The target was a bacterial HTH cro/C1-type domain-containing protein.

Target sequence: MYFRRISDLRVDHDLTQRKVADYLNMNLEVYRRYEKGLREIPVWALVKLAELYHTSTDYLLGRTDNPSPPRA

Starting nanobody, numbered sequentially: QVQLVESGGGSVQAGGSLRLSCAASGSIYPPKYMGWYRQAPGKQRELVAAIYLSGSARYADFVKGRFTISRDNAKNTVYLQMNSLKPEDTAVYYCKAKIYSGEDDDEIYNYWGQGTQVTVSS

Predicted complex (target, then binder):
């Protein structure tokens, strides 16, 4: 399944796939497969991406259009 | 060498329509992001609309459904259909693109067009 906001938010933040893979302590090619939807991203990585982009996992998954993070 | 060329600006009366185009040339890869920004005299440049390679689009609040952004990936071209134009839409409109360079350790580069004038008279 493809979650387009994972790529869109990375582009918004002017990050390379390598920088995001490094943030996740993940092999670059593994990260690329997750971003392309060729393999489903693990929940722990999705949570870290939400923290990186200051948003929620629901926003990243397209379950809401509210980009704000959950409660502090 | 990447170049962004805007066209379609001009003068119209309030309530009129214009269609802006911006073609990106010289890129090996399609832009991941293309957007329209505007700057009126004495104001800061502000986002009008953006569209990602994924197909997602977003709009500034002041657009309120009057403008539609679209892209033709075969031509690396982004369009802004502007309807129901108001005098406050008068500004220079700039195209922006974010494009990767390289294959494995891509850097994202930001490119701007030269701007095209839109003038809406009451």
């Amino acid at each position: 399944m493809y979650f387009r906001r994972i790529s869109d938010l990375r582009v918004d933040h002017d990050l390379t796939q390598r920088k995001v893979a490094d943030y996740l302590n993940m092999n670059l090619e593994v990260y690329r497969r997750y971003e392309k939807g060729l393999r489903e991203i693990p929940v722990w990585a999705l949570v870290k991406l939400a923290e990186l982009y200051h948003t929620s996992t629901d926003y990243l998954l397209g379950r809401t259009d509210n980009p704000s993070p959950p409660r502090a | 060498q990447v170049q962004l060329v805007e066209s379609g600006g001009g003068s119209v009366q309030a309530g009129g329509s214009l269609r802006l185009s911006c073609a990106a040339s010289g890129s090996i890869y399609p832009p991941k992001y293309m957007g329209w920004y505007r700057q009126a005299p004495g104001k800061q440049r502000e986002l009008v609309a953006a569209i990602y390679l994924s197909g997602s689009a977003r709009y500034a609040d002041f657009v309120k459904g009057r403008f539609t952004i679209s892209r033709d990936n075969a031509k690396n071209t982004v369009y802004l259909q502007m309807n129901s134009l108001k005098p406050e839409d008068t500004a220079v409109y700039y195209c922006k693109a974010k494009i990767y360079s390289g294959e494995d350790d891509d850097e994202i580069y930001n490119y701007w067009g030269q701007g095209t004038q839109v003038t809406v008279s009451s």

Every structure and binding outcome here was a computed prediction, with no experiment behind it.

We began with R to P at nanobody position 58 in CDR2, plus D to E at 105 and N to H at 110 in CDR3. R58 had formed a salt bridge with target D12, while D105 grazed target T16 and N110 grazed target D14. Introduced together, the swaps improved predicted binding, and this became the working design. P58 lost the bridge and E105 stayed peripheral, but H110 hydrogen-bonded to D14 and binder D106 paired with target R18. Those gains may have outweighed the loss.

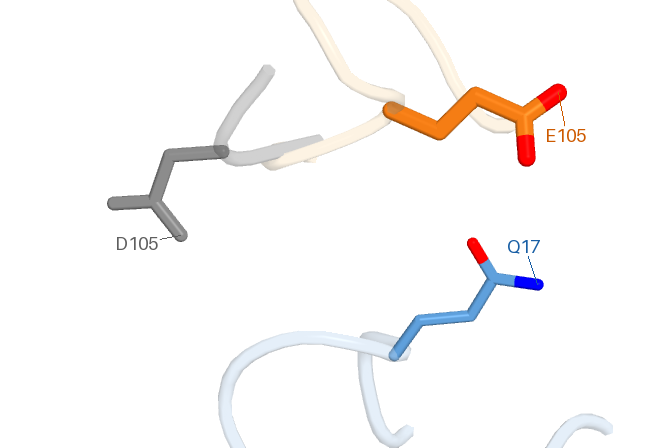
D to E at position 105 near target Q17, with the old binder overlaid on the new pose, the old side chain gray, the new orange and target residues blue. Dashes in these pictures mark polar contacts in a single prediction; some don't hold up in repeat predictions, and the text doesn't count them.

Next came D to Y at position 104 and H to Y at 110. D104 had held target R32 by a salt bridge and a backbone hydrogen bond; H110 had bonded to target D14. As a result of the swaps, much predicted affinity was lost. Y110 kept its bond, and Y104 lay against target L28, E29 and R32, suggesting that aromatic packing could not replace the charge pair.

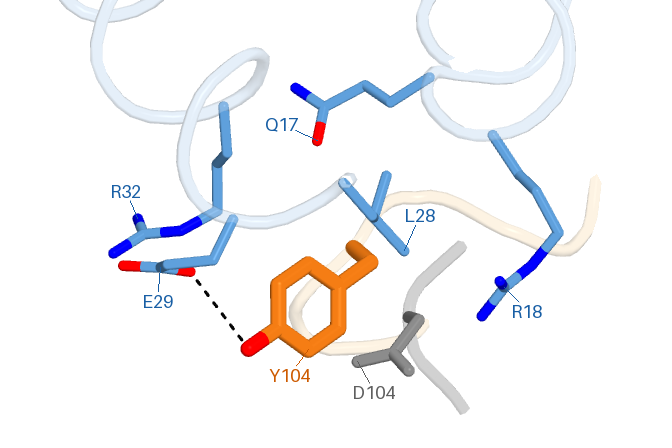
D to Y at position 104, with target L28, E29 and R32.

We then tried G to A at position 55, S to H at 56 and Y to S at 100. G55 had brushed target R4, S56 had hydrogen-bonded to target D8, and Y100 had engaged target R10, V11, L15 and T16. This variant looked like a far worse binder than the working design in the model. H56 rested on R4 instead, and neither A55 nor S100 held a contact. Losing the broad tyrosine ring probably contributed.

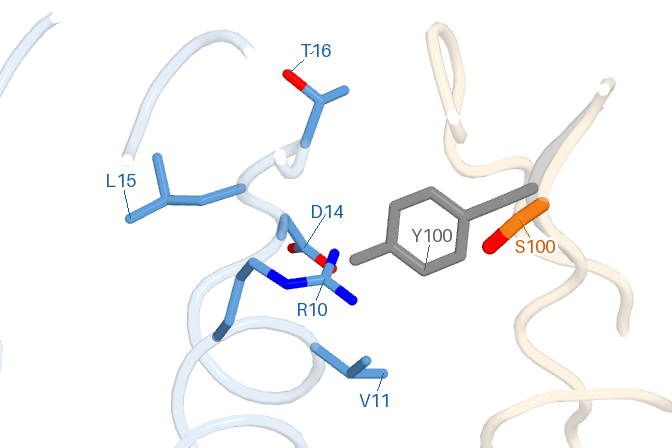
Y to S at position 100, with target R10, V11, L15 and T16.

H to D at position 110 replaced the histidine bonded to target D14. Introduced alone, it impaired predicted binding. The hydrogen bond gave way to neighboring negative charges, which likely repelled each other.

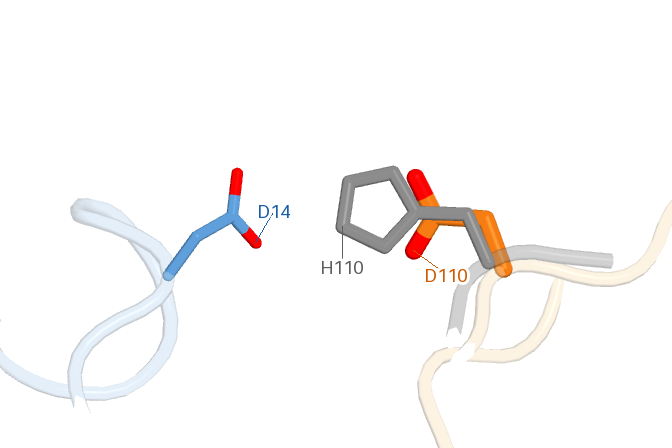
H to D at position 110, beside target D14.

S to A at position 54 came with D to N at 106. S54 had hydrogen-bonded to target D8, and D106 had bridged to target R18. Computed affinity fell sharply as a result. A54 leaned on target R4, N106 only skimmed target T16, and binder D104 released target R32. Removing the hydroxyl and the charge apparently loosened both loops' polar attachments.

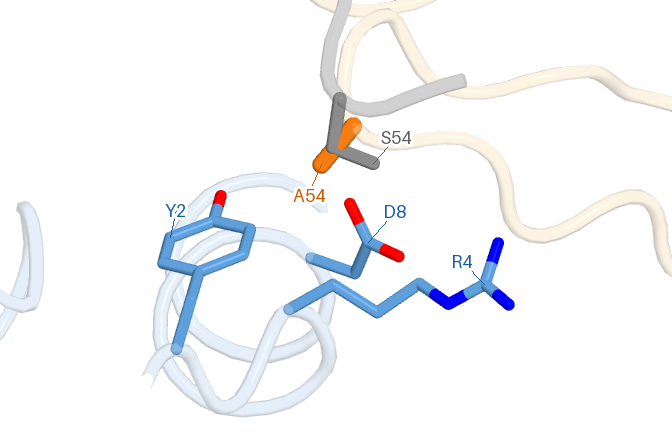
S to A at position 54, with target Y2, R4 and D8.

Another design combined Y to W at position 33 in CDR1, S to I at 54 and I to L at 108. On the target, Y33 had grazed V11, S54 had bonded to D8 and I108 had rested against D14. The variant looked like a weaker binder than the working design, as modelled. W33 packed against V11, I54 reached target Y2 and L108 stayed on D14. However, binder S56 also lost D8, and the added packing seemingly failed to repay the missing hydrogen bonds.

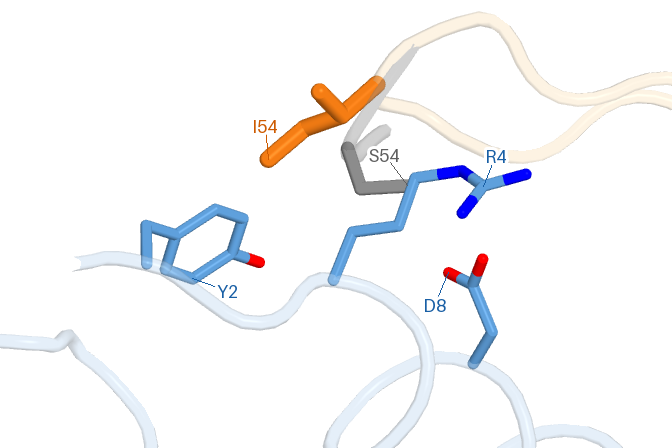
S to I at position 54, with target Y2, R4 and D8.

Then came Y to H at position 52 in CDR2, K to L at 98 and Y to H at 100. Y52 had covered target D8, V11 and D12, hydrogen-bonding to D12. K98 had bonded to the V11 backbone and paired with target D14, while Y100 spanned target R10, V11, L15 and T16. These swaps severely impaired predicted binding. No reliable pose emerged, perhaps because so much around V11 changed at once.

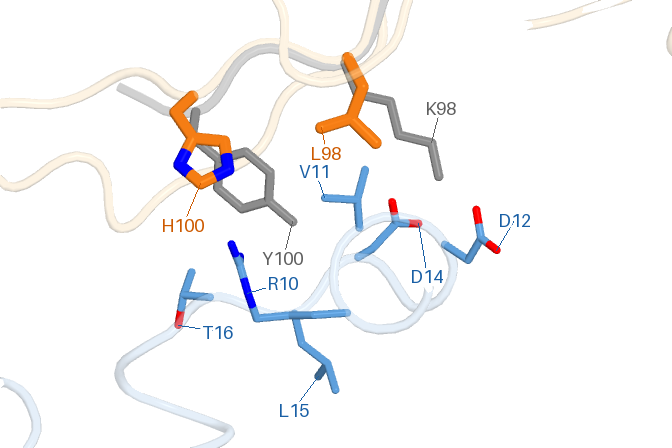
Y to H at position 100 and K to L at 98, overlaid on the earlier pose near target V11, D14 and L15.

Y to T at position 52 and S to P at 54 changed the ring lying over target D8, V11 and D12 and the serine bonded to D8. Expected affinity dropped steeply as a result. The model could not place the binder with confidence. Threonine lacks tyrosine's reach and proline lacks a hydroxyl, so either could have undermined CDR2's hold.

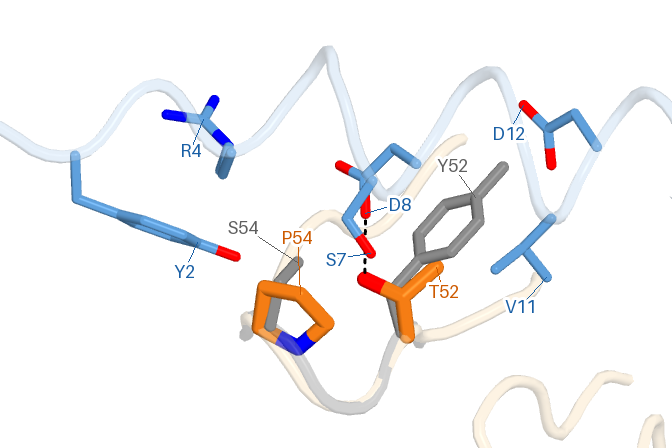
Y to T at position 52 and S to P at 54, with target D8, V11 and D12.

I to A at position 108 shortened the side chain resting against target D14. The variant looked like a much poorer predicted binder than the working design. A108 made no lasting contact, and binder Y100 and D104 lost hydrogen bonds to target R10 and R32. Isoleucine's bulk may have helped seat the whole of CDR3.

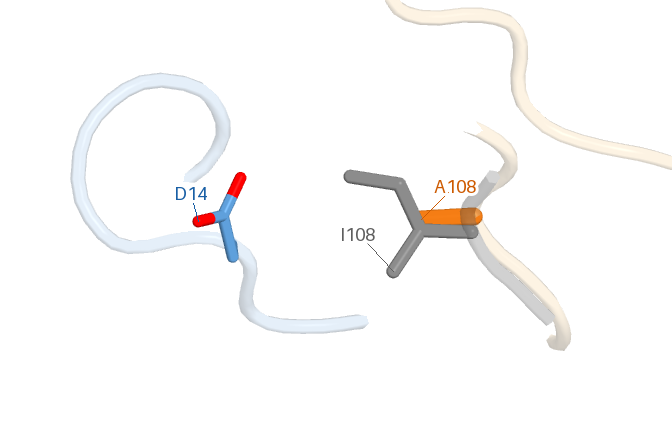
I to A at position 108, beside target D14.

We next paired G to W at position 55 with D to E at 104. G55 had brushed target R4, and D104 had gripped target R32. Together, the swaps weakened modelled binding. W55 found no stable partner, E104 only skimmed R32 and its neighbors, and binder S56 lost target D8. The charge was unchanged, so side-chain length may have mattered at 104.

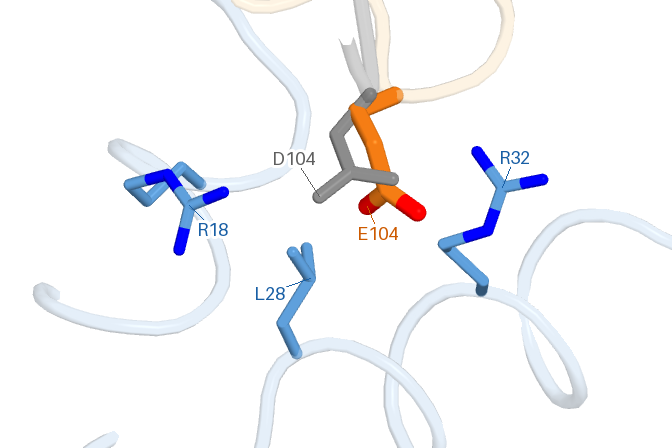
D to E at position 104, with target R18, L28 and R32.

D to E at position 104 returned with S to N at 54 and H to E at 110. The old residues had bonded to target R32, D8 and D14, respectively. The result was a large loss of predicted affinity. The pose was too uncertain to read, though E110 might have repelled D14, as suspected for aspartate.

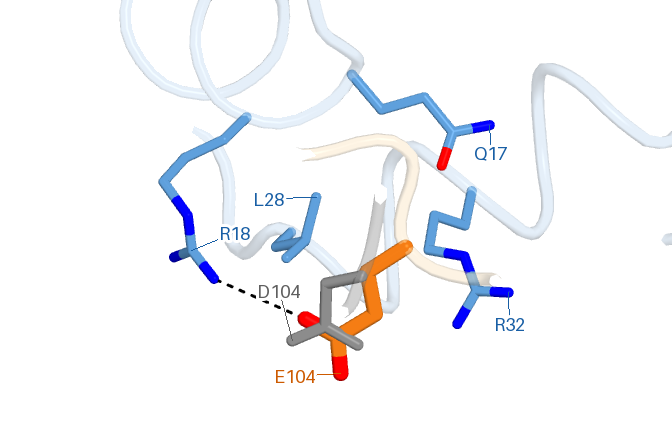
D to E at position 104, with target Q17, R18, L28 and R32.

A to T at position 57 changed a CDR2 residue with no lasting target contact. The variant looked like a better binder than the working design in the prediction, and took its place. T57 made no steady contact either. Binder I108 spread onto target L15 and T16 while Y100 lost its bond to target R10, but the same shifts had accompanied H to D at 110, so the contacts did not explain the gain.

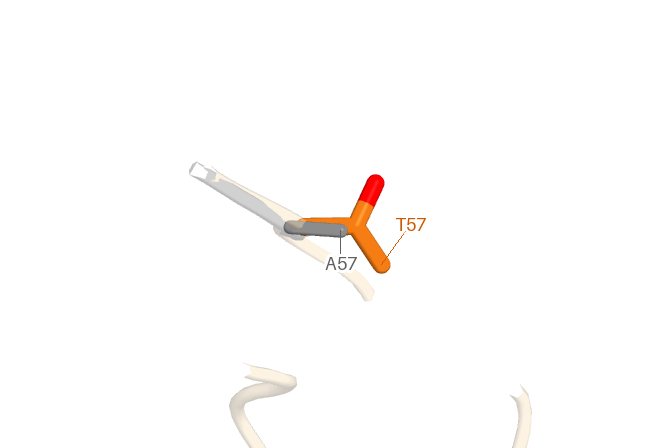
A to T at position 57, with no target residue close enough to draw.

On that background we tried Y to N at position 52, S to D at 56 and K to M at 98. Y52 had engaged target D8 and D12, S56 had bonded to D8, and K98 had held target V11 and D14. The combination greatly impaired predicted binding. No trustworthy pose remained; plausible causes included the missing ring and an acid placed beside D8.

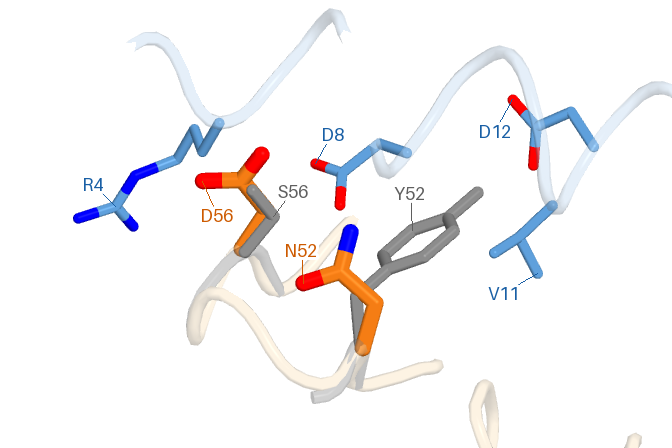
Y to N at position 52 and S to D at 56, overlaid on the earlier pose near target D8 and D12.

Y to I at position 52 came with D to N at both 104 and 106. Y52 had lain on target D8 and D12, D104 now bridged to target R18 and R32, and D106 bridged to R18. Computed affinity fell heavily as a result. The binder's placement was unresolved, but neutral amides cannot form salt bridges, and isoleucine cannot supply tyrosine's hydrogen bond.

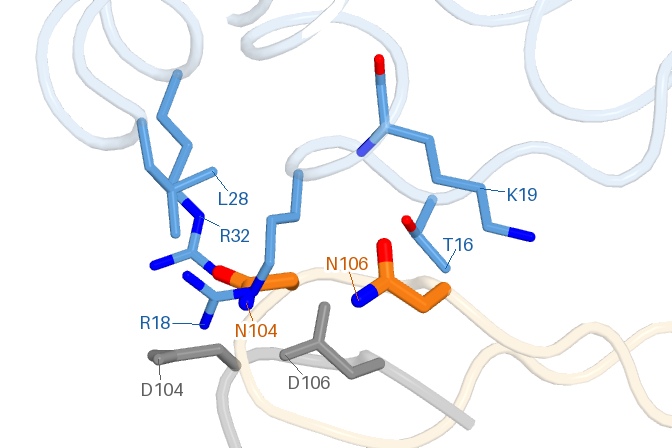
D to N at positions 104 and 106, overlaid on the earlier pose near target R18 and R32.

We also tested S to G at position 56, D to L at 104 and I to E at 108. On the target, S56 had bonded to D8, D104 had paired with R18 and R32, and I108 had covered D14, L15 and T16. As modelled, the variant looked like a far weaker binder than the working design. G56 merely grazed target R4, L104 settled on target L28, and E108 pressed against D14. The design probably suffered from trading complementary charges for like ones.

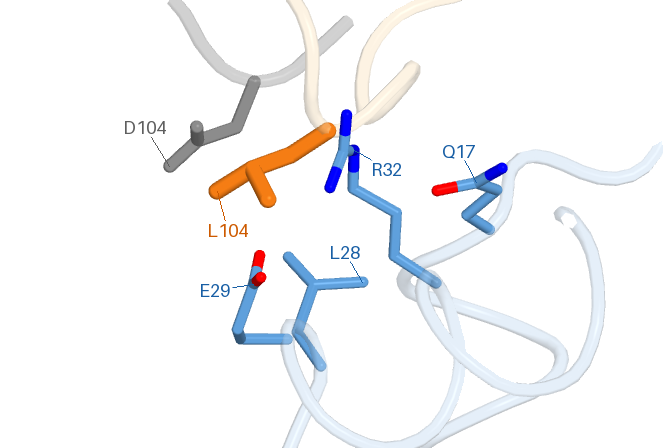
D to L at position 104, with the old binder overlaid on the new pose near target L28 and R32.

I to T at position 28 in CDR1 came with K to I at 98. I28 had had no steady partner, whereas K98 had bonded to the target's V11 backbone and bridged to its D14. The swaps improved predicted binding, and both entered the working design. T28 stayed clear of the target, and I98 packed against V11. Nonpolar packing may have suited that valine, although neither swap was tested alone, and leucine and methionine at 98 had appeared in poor designs that also replaced Y52.

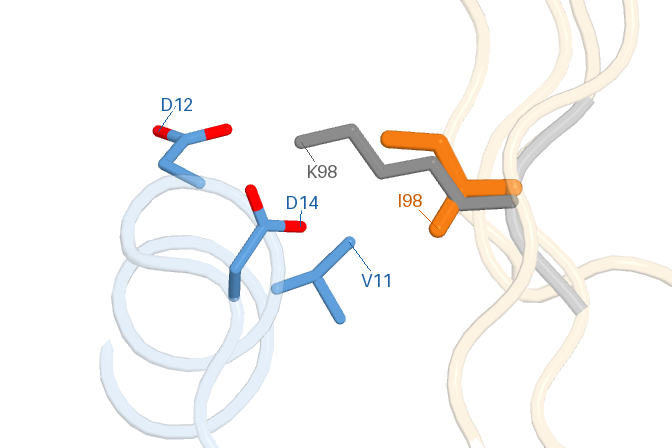
K to I at position 98, with target V11, D12 and D14.

E to G at position 105 was paired with H to N at 110. E105 had lightly touched target T16, Q17 and R32, and H110 had bonded to target D14. As a result, predicted affinity was greatly reduced. No dependable pose was found; glycine may have loosened CDR3, or asparagine may have missed D14.

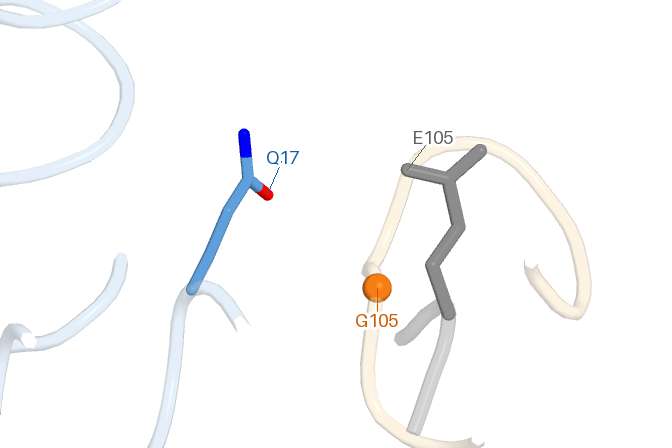
E to G at position 105, near target Q17.

The best design therefore carried T28, T57, P58, I98, E105 and H110. It was predicted to bind far better than the start, with a confidently modelled interface.

Final sequence: QVQLVESGGGSVQAGGSLRLSCAASGSTYPPKYMGWYRQAPGKQRELVAAIYLSGSTPYADFVKGRFTISRDNAKNTVYLQMNSLKPEDTAVYYCKAIIYSGEDEDEIYHYWGQGTQVTVSS

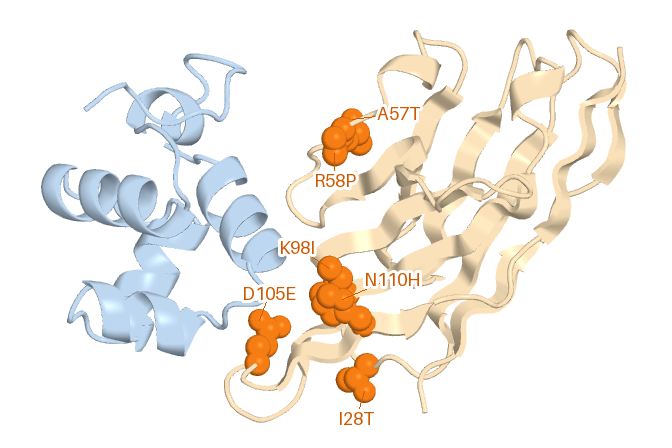
The whole final complex, with the target pale blue, the binder pale orange and the changed side chains as orange spheres.

The predictions favored a binder that surrounded target V11 with nonpolar surface, from Y52, I98, Y100 and the side chain of K32, while matching the charges on either side. Target D8 and D12 were best met by hydroxyls, from small serines at 54 and 56 and the tyrosine at 52. Target R18 and R32 suited short acids at 104 and 106. The target loop from D14 to T16 favored Y100 against L15, a bulky hydrophobic residue at 108 and a hydrogen-bonding histidine at 110.

The predictions argued against putting acids beside target D8 or D14, replacing the aspartates at 104 and 106, removing the tyrosine rings at 52 and 100, or shrinking I108. Most of those lessons came from combined swaps; the clearest, each tested alone, were to keep bulk at 108 and avoid aspartate at 110.